# Reshaping a nanobody against a MoaD/ThiS family protein

Our starting design is a 114-residue nanobody lying across the strands and neighbouring loops of its target, a MoaD/ThiS family protein from an Elusimicrobiota bacterium. Every structure and binding effect here is computed, not measured.

The target: MNYTIECEVFGALQKKIKKNKFTLKIKEGTTYEQLLTKSLKFSPEHSRHLTIISNSKSVGDFSEKIPNKANIKVLMAIGGG

The starting binder: QVQLQESGGGLVQAGGSLRLSCAASGSIDSNVLRGWYRQAPGKQREFVAISFRRGTAYAGSVKGRFTISRDNAKNTVYLQMNSLEPEDTAVYYCNVDYSSRDYWGQGTQVTVSA

Backbone model:
Amino acid sequence: MNYTIECEVFGALQKKIKKNKFTLKIKEGTTYEQLLTKSLKFSPEHSRHLTIISNSKSVGDFSEKIPNKANIKVLMAIGGG
Amino acid sequence: QVQLQESGGGLVQAGGSLRLSCAASGSIDSNVLRGWYRQAPGKQREFVAISFRRGTAYAGSVKGRFTISRDNAKNTVYLQMNSLEPEDTAVYYCNVDYSSRDYWGQGTQVTVSA
Repeated sequence: MNYTIECEVFGALQKKIKKNKFTLKIKEGTTYEQLLTKSLKFSPEHSRHLTIISNSKSVGDFSEKIPNKANIKVLMAIGGG
Repeated sequence: QVQLQESGGGLVQAGGSLRLSCAASGSIDSNVLRGWYRQAPGKQREFVAISFRRGTAYAGSVKGRFTISRDNAKNTVYLQMNSLEPEDTAVYYCNVDYSSRDYWGQGTQVTVSA
């Protein structure tokens, strides 16, 4: 079963993906880690330096499953936090 | 509900500076994404800057010139705009991503004359 999500990426991440905002189809049961590594093609090492906000809340555990129709924002972790 | 009030816009000559403010009403905590977007006439709204607890991000066209900051005690976010160019002319909107919704202010006009 395919879920549909909306993604927005910020800052330097835009160079890799060409669009800052887009819709993506994912399989039910896809985790945030899999979104980053499989769908968006970040290395696992890069993924450790990213912040995800899903439906207005930061995601602390990237092994969690993404809900259908999630609004997901991806940021580089920039010092000062 | 969250209500946002922008202020600080105006007319400024190229090379000048402005500081925008966005006060939020309601109970939102410091862990919410807050940002600035802008829209020039006839163009789509574009991202300018965001602040989230751990950091900031900027559009390439403003990086190095604009700085987003926040005062959590006043529930207010700021955009310091330096070295303004005529291409920065737009209505500036603040944004809060809260409770699974994006909230927007009414906007404040910034006009940069050559």

We number each chain sequentially, without an antibody scheme, and residues are the binder's unless marked as the target's.

Leu33 in CDR1, framework Phe47, and Ile50 and Phe52 in CDR2 cover a largely hydrophobic patch around target Phe10, Ile53 and Leu75. Framework Tyr37 hydrogen-bonds to target Glu8, while CDR3 makes polar contacts with target Asn55, Ser56 and Lys73. This design is our current lead.

## Mutant 1

We change aspartate 97 to glycine. This CDR3 aspartate rests against target Ser56 and Lys73, hydrogen-bonding to the first and forming a salt bridge with the second. The predicted outcome is a large loss of affinity. No reliable pose emerges, probably because glycine has no side chain to supply either interaction.

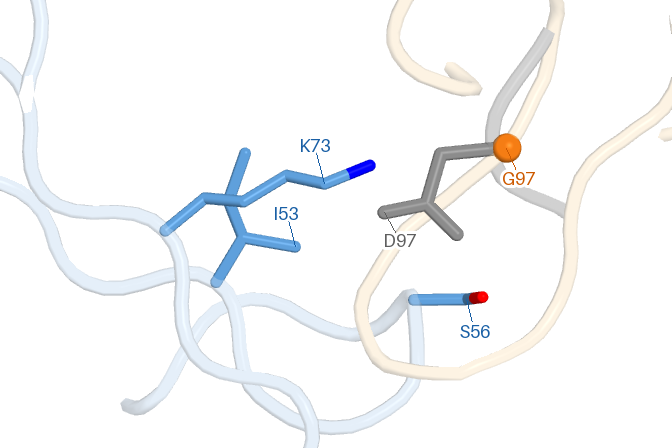
Aspartate 97 (gray) to glycine (orange), overlaid on the earlier pose, with target Ile53, Ser56 and Lys73 (blue). Here and below, any dashes link polar atoms that lie close in one sampled model; the text goes by what most predictions agree on, which may be fewer bonds.

## Mutant 2

Next come arginine 54 to histidine in CDR2 and serine 99 to glutamine in CDR3. The originals only graze target Ile78 and Ser56, respectively. The pair is expected to lower affinity. The binder's placement becomes uncertain, which such faint contacts do not explain.

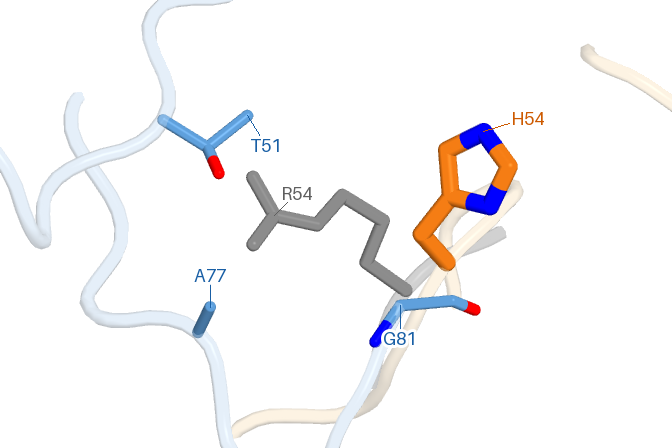
Arginine 54 to histidine, with target Thr51, Ala77 and Gly81.

## Mutant 3

In CDR3, Ser100 hydrogen-bonds with target Asn55 and Ser56, and Asp102 pairs with target Lys73. When we change serine 100 to threonine and aspartate 102 to glutamate, binding should weaken. We get no dependable pose. Both changes preserve chemistry but add bulk, so fit may matter at either position.

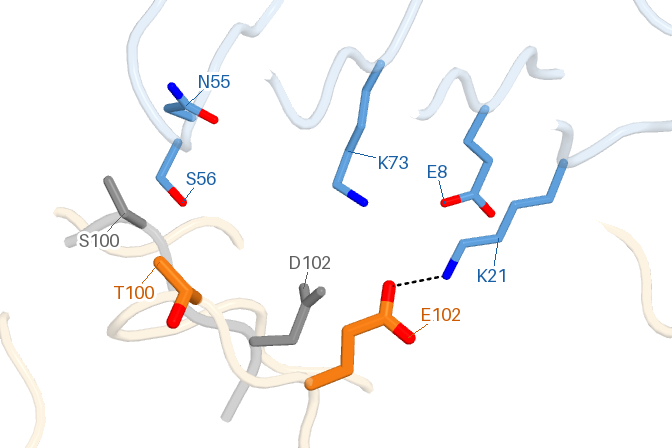
Serine 100 to threonine and aspartate 102 to glutamate, with target Glu8, Lys21, Asn55, Ser56 and Lys73.

## Mutant 4

Arginine 54 to tyrosine and serine 99 to asparagine revisit the light contacts with target Ile78 and Ser56. This mutant is predicted to be less able to bind. Its position is unsettled, and we cannot tell which change is responsible.

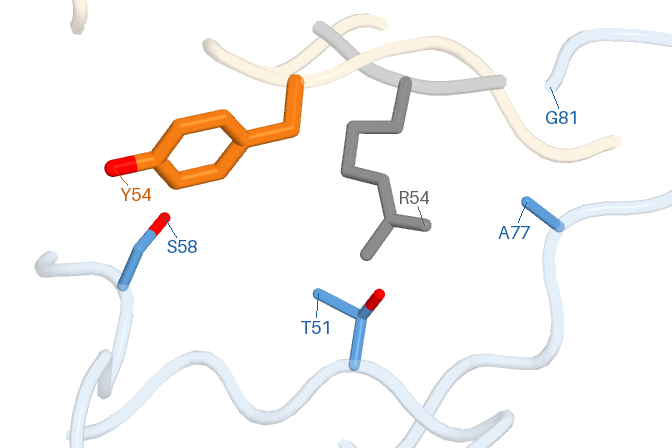
Arginine 54 to tyrosine, with target Thr51, Ser58, Ala77 and Gly81.

## Mutant 5

Now take threonine 56 to leucine, at a CDR2 position that brushes target Ile78. Our model estimates that binding hardly changes. Leucine finds no lasting contact, so its hydrophobic surface probably goes unused. We keep the current lead.

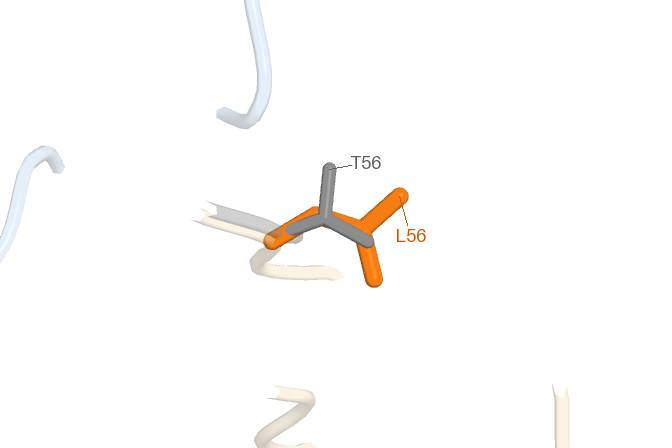
Threonine 56 to leucine, with no target residue near enough to draw.

## Mutant 6

Here we combine phenylalanine 52 to leucine with serine 100 to glycine. The ring lies against target Thr51, Ile53 and Ser58, and the serine bonds to target Asn55 and Ser56. The prediction is a loss of affinity. There is no trustworthy pose, but leucine may cover the strand surface less well than a broad ring.

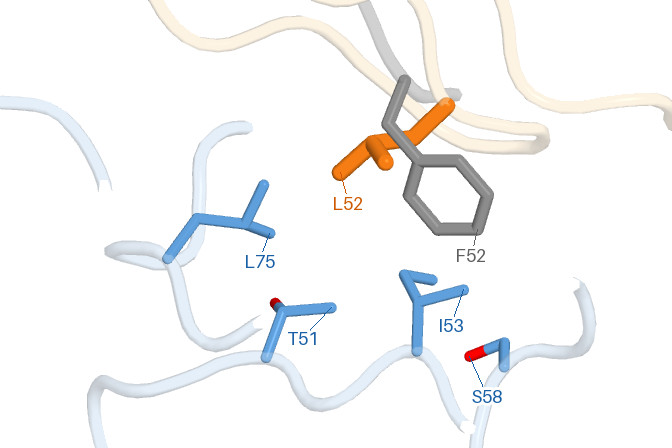
Phenylalanine 52 to leucine, with target Thr51, Ile53, Ser58 and Leu75.

## Mutant 7

Asp97 holds target Ser56 and Lys73, while neighbouring Tyr98 just skims that serine. Changing aspartate 97 to asparagine and tyrosine 98 to leucine is expected to lower affinity sharply. The binder cannot be placed reliably. Asparagine keeps the shape but drops the charge, making the salt bridge a suspect, though leucine may contribute.

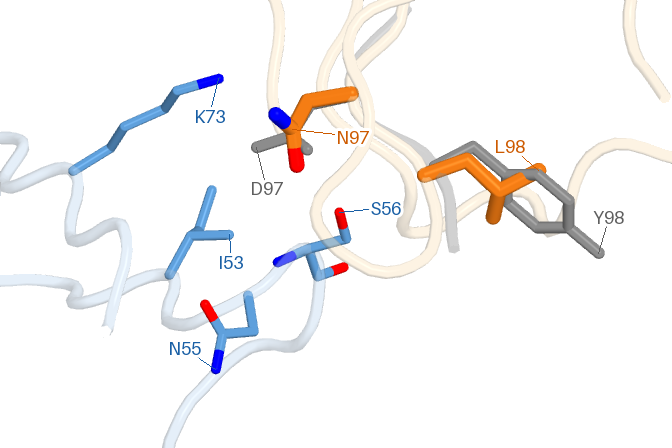
Aspartate 97 to asparagine and tyrosine 98 to leucine, overlaid on the earlier pose, with target Ile53, Asn55, Ser56 and Lys73.

## Mutant 8

Val32 in CDR1 has no consistent target contact, while Ser100 bonds to target Ser56 and the backbone of target Asn55. When we apply valine 32 to asparagine and serine 100 to glycine, binding should strengthen.

Asn32 finds no regular partner either, and Gly100 keeps only the backbone bond to target Ser56. Contacts do not explain the gain; perhaps one of the loops settles more easily. Both changes enter the current lead.

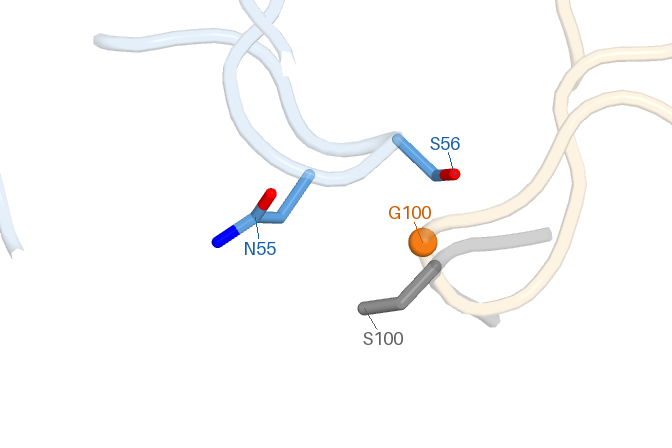
Serine 100 to glycine, with target Asn55 and Ser56.

## Mutant 9

We try phenylalanine 52 to leucine with tyrosine 98 to phenylalanine. Phe52 now covers target Thr51, Ile53 and Leu75, and the Tyr98 backbone bonds to target Ser56. The mutant is predicted to bind less well.

Phe98 retains that bond, but Leu52 leans on target Ile78 instead. Leu33 loses target Ile53, and Arg53 loses a hydrogen bond to target Ser58. Both mutants carrying Leu52 suffer, suggesting that the ring seats the binder on the strands, although neither isolates it.

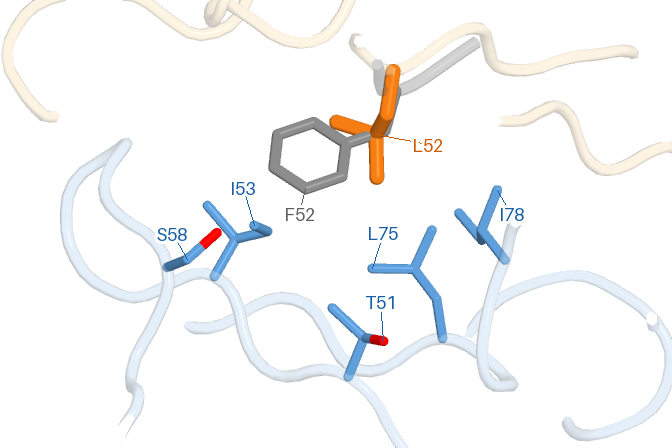
Phenylalanine 52 to leucine, with target Thr51, Ile53, Ser58, Leu75 and Ile78.

## Mutant 10

Consider aspartate 102 to glutamine, where the aspartate forms a salt bridge with target Lys73. Our model estimates greatly diminished binding. No convincing pose remains, plausibly because a neutral amide cannot balance the lysine's charge. Glutamate also fares poorly in mutant 3, so length may count too.

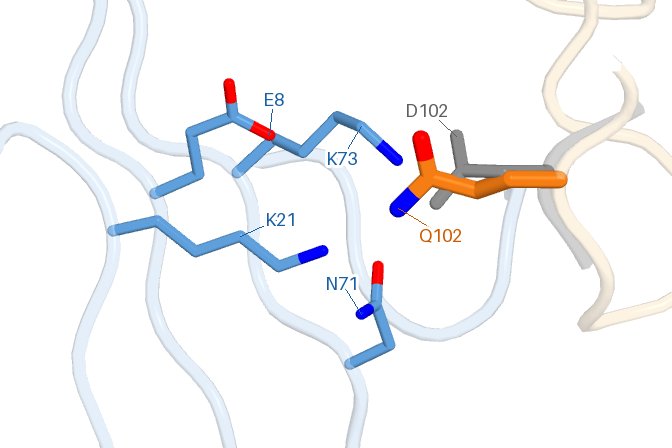
Aspartate 102 to glutamine, with target Glu8, Lys21, Asn71 and Lys73.

## Mutant 11

Back in CDR2, we change glycine 55 to isoleucine. The glycine scarcely reaches target Ile78. The predicted outcome is a gain of affinity.

Isoleucine nestles against target Thr51 and Leu75. Its branched side chain seems to extend the hydrophobic interface, outweighing the loss of the bond between Arg53 and target Ser58. This becomes the current lead.

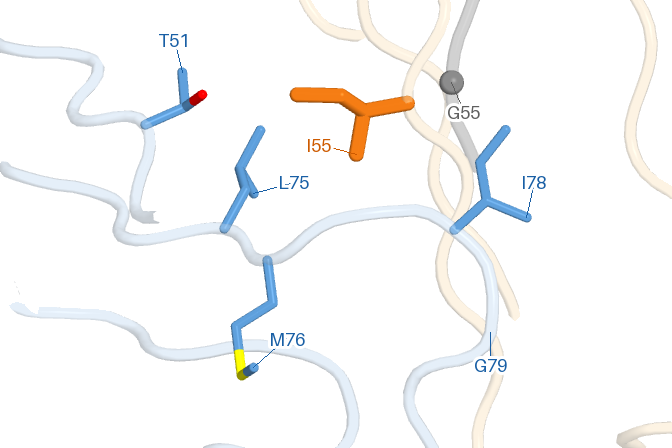
Glycine 55 to isoleucine, with target Thr51, Leu75, Met76, Ile78 and Gly79.

## Mutant 12

Arg34 in CDR1 has no stable target contact, and Ser99 now bonds to target Ser56 through its backbone. Arginine 34 to methionine with serine 99 to arginine is expected to leave affinity essentially intact. The bond survives, presumably because it needs no particular side chain, and Asp102 adds a hydrogen bond to target Asn71. The current lead stays.

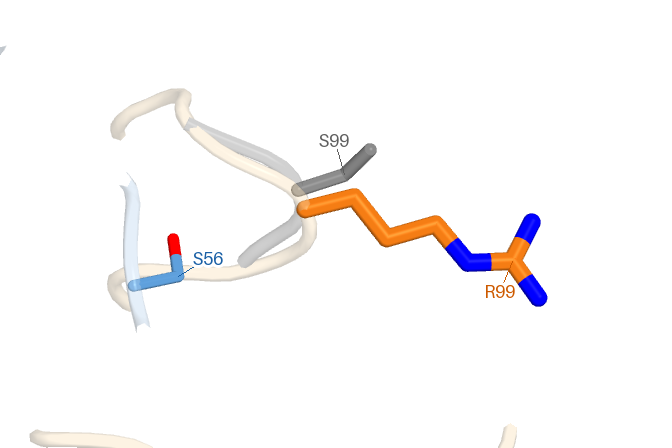
Serine 99 to arginine, with target Ser56.

## Mutant 13

Ala57 in CDR2 lightly touches target Phe10 and Gly11, and Ser99 has its backbone bond to target Ser56. With alanine 57 to aspartate and serine 99 to arginine, binding should tighten.

Arg99 keeps the bond, and Asp57 additionally grazes target Ala12 and Met76. Leu33 trades target Leu75 for target Phe10 and Lys73, while Tyr37 settles against target Glu8. The benefit may come from this repacking, though neither change is tested alone. Both join the current lead.

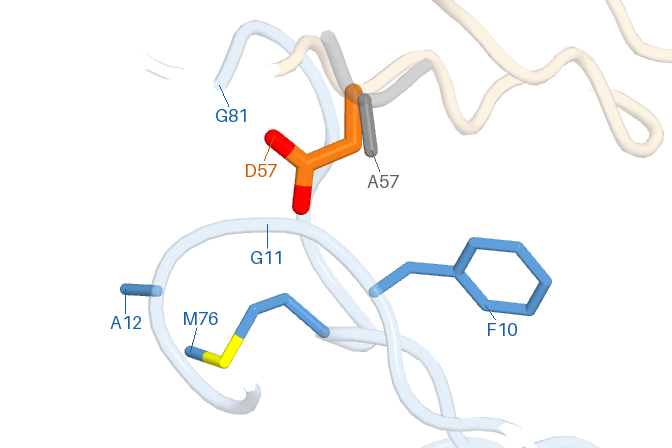
Alanine 57 to aspartate, with target Phe10, Gly11, Ala12, Met76 and Gly81.

## Mutant 14

Isoleucine 55 to glycine and glycine 100 to serine restore two starting residues. Ile55 now sits against target Thr51 and Ala77, and the Gly100 backbone bonds to target Ser56. This mutant is predicted to be far less able to bind. It has no clear pose. Lost isoleucine packing would fit mutant 11, though the serine may share the blame.

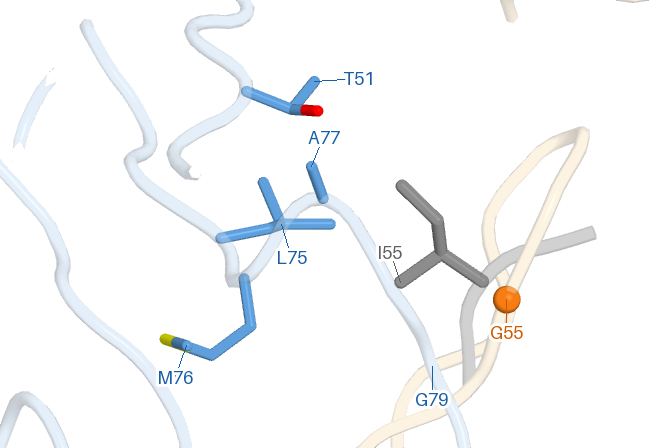
Isoleucine 55 to glycine, overlaid on the earlier pose, with target Thr51, Leu75, Met76, Ala77 and Gly79.

## Mutant 15

We change aspartate 97 to tyrosine and arginine 99 to histidine. Both originals bond to target Ser56, and the aspartate pairs with target Lys73. Our model estimates much weaker binding.

Tyr97 presses against target Ile53, Ser56, Asn71 and Lys73 and bonds to the backbones of target Asn55 and Asn71. His99 keeps its backbone bond, while Tyr98 loses its own. The new contacts apparently cannot replace the salt bridge.

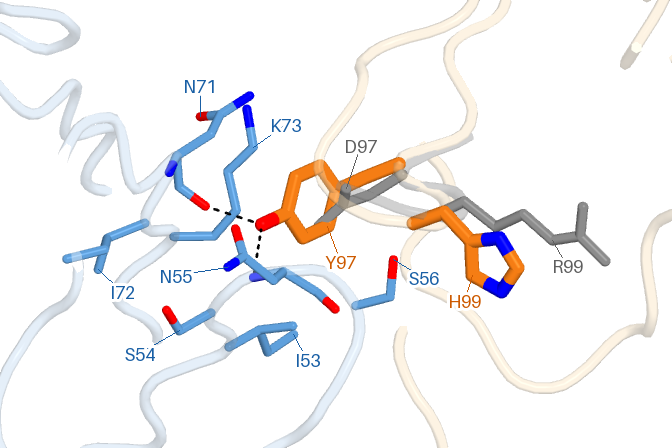
Aspartate 97 to tyrosine and arginine 99 to histidine, with target Ile53, Asn55, Ser56, Asn71 and Lys73.

## Mutant 16

Now we change only aspartate 97 to threonine, at the same contact with target Ser56 and Lys73. The prediction is a steep loss of affinity. The pose is unresolved. Threonine can hydrogen-bond but is neutral, like every replacement tried here, which points to a need for negative charge.

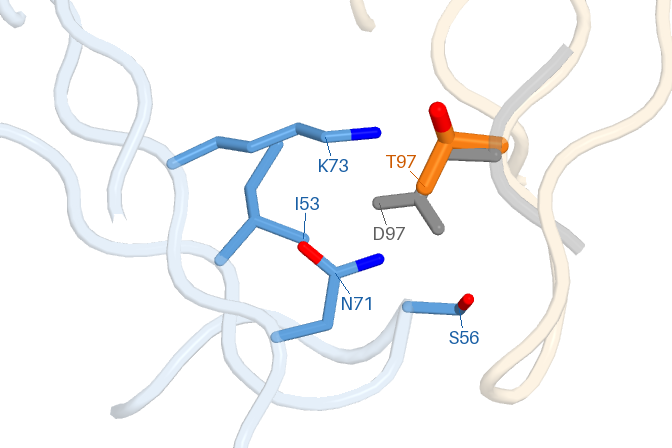
Aspartate 97 to threonine, overlaid on the earlier pose, with target Ile53, Ser56, Asn71 and Lys73.

## Mutant 17

Arg101 in CDR3 brushes target Ser56 and Asn71. Changing arginine 101 to lysine is expected to leave affinity about the same. Lysine preserves both the charge and those glancing contacts, which probably explains the tolerance. We keep arginine.

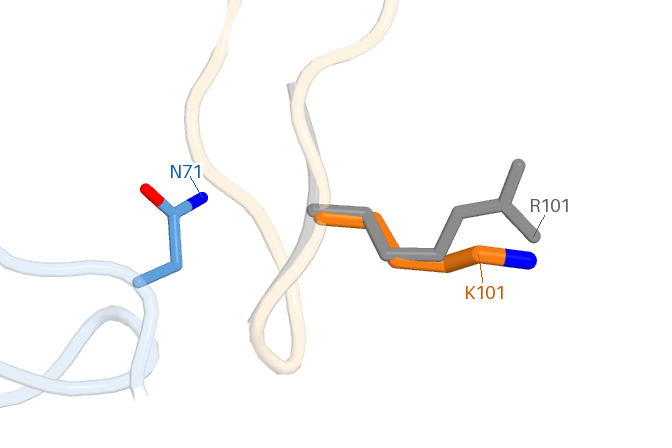
Arginine 101 to lysine, with target Asn71.

## Mutant 18

Thr56 now shares a backbone-to-backbone hydrogen bond with target Gly80. When we change threonine 56 to serine, binding should persist largely unchanged. Serine holds no lasting contact, and Tyr37 loses its packing against target Glu8, so both interactions appear dispensable. The current lead stands.

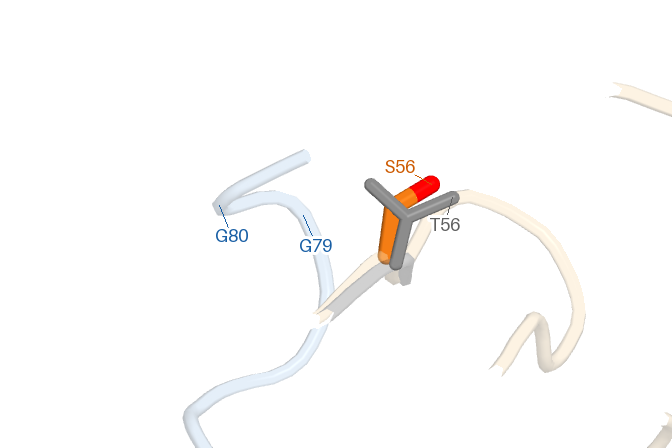
Threonine 56 to serine, with target Gly79 and Gly80.

## Mutant 19

In CDR2, we pair threonine 56 to valine with tyrosine 58 to phenylalanine. The threonine bonds to target Gly80, and the tyrosine skims target Gly11. The mutant is predicted to bind far less well.

Val56 only grazes target Gly81, while Phe58 still skims target Gly11. Leu33 shifts from target Phe10 to target Leu75, Tyr37 loses packing against target Glu8, and Asp97 gains a backbone bond to target Ser56. Removing two hydroxyls may reseat the binder, but the contacts do not explain so large a drop.

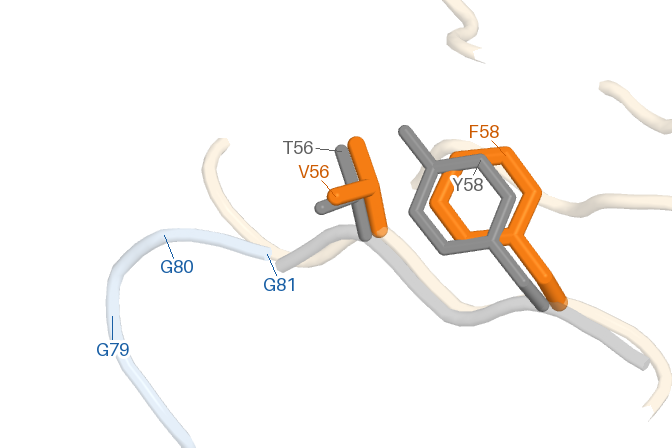
Threonine 56 to valine and tyrosine 58 to phenylalanine, with target Gly79, Gly80 and Gly81.

## What this target wants

The best design is mutant 13, carrying Asn32, Ile55, Asp57, Arg99 and Gly100. It is predicted to bind far better than the start, with moderate confidence in the modelled interface.

Its sequence: QVQLQESGGGLVQAGGSLRLSCAASGSIDSNNLRGWYRQAPGKQREFVAISFRRITDYAGSVKGRFTISRDNAKNTVYLQMNSLEPEDTAVYYCNVDYRGRDYWGQGTQVTVSA

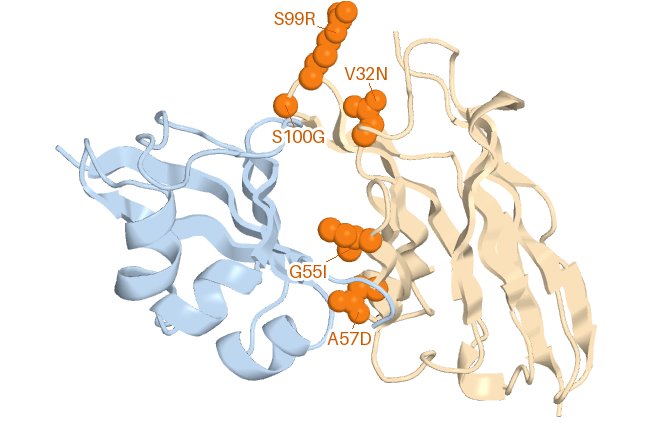
The final complex, with the target pale blue, the binder pale orange and changed side chains as orange spheres.

The predictions favor short acidic side chains at binder positions 97 and 102. Both aspartates pair with target Lys73, and Asp102 also reaches target Lys21. Between them, residues 98 to 100 hold target Ser56 through their backbones, so loop shape probably matters there.

They also favor hydrophobic cover for the strands. Leu33, Phe47 and Ile50 surround target Phe10, and an aromatic Phe52 spans target Thr51, Ile53 and Leu75, while Tyr37 supplies a hydrogen bond to target Glu8. Ile55 extends the packing and is the only change predicted to help on its own.

Position 56 tolerates serine or leucine, and position 101 accepts lysine, but light contact does not guarantee freedom: paired changes involving Arg54 or Tyr58 lower predicted affinity. Above all, the predictions argue against neutralizing Asp97 or Asp102, or shrinking the hydrophobic side chains at 52 and 55.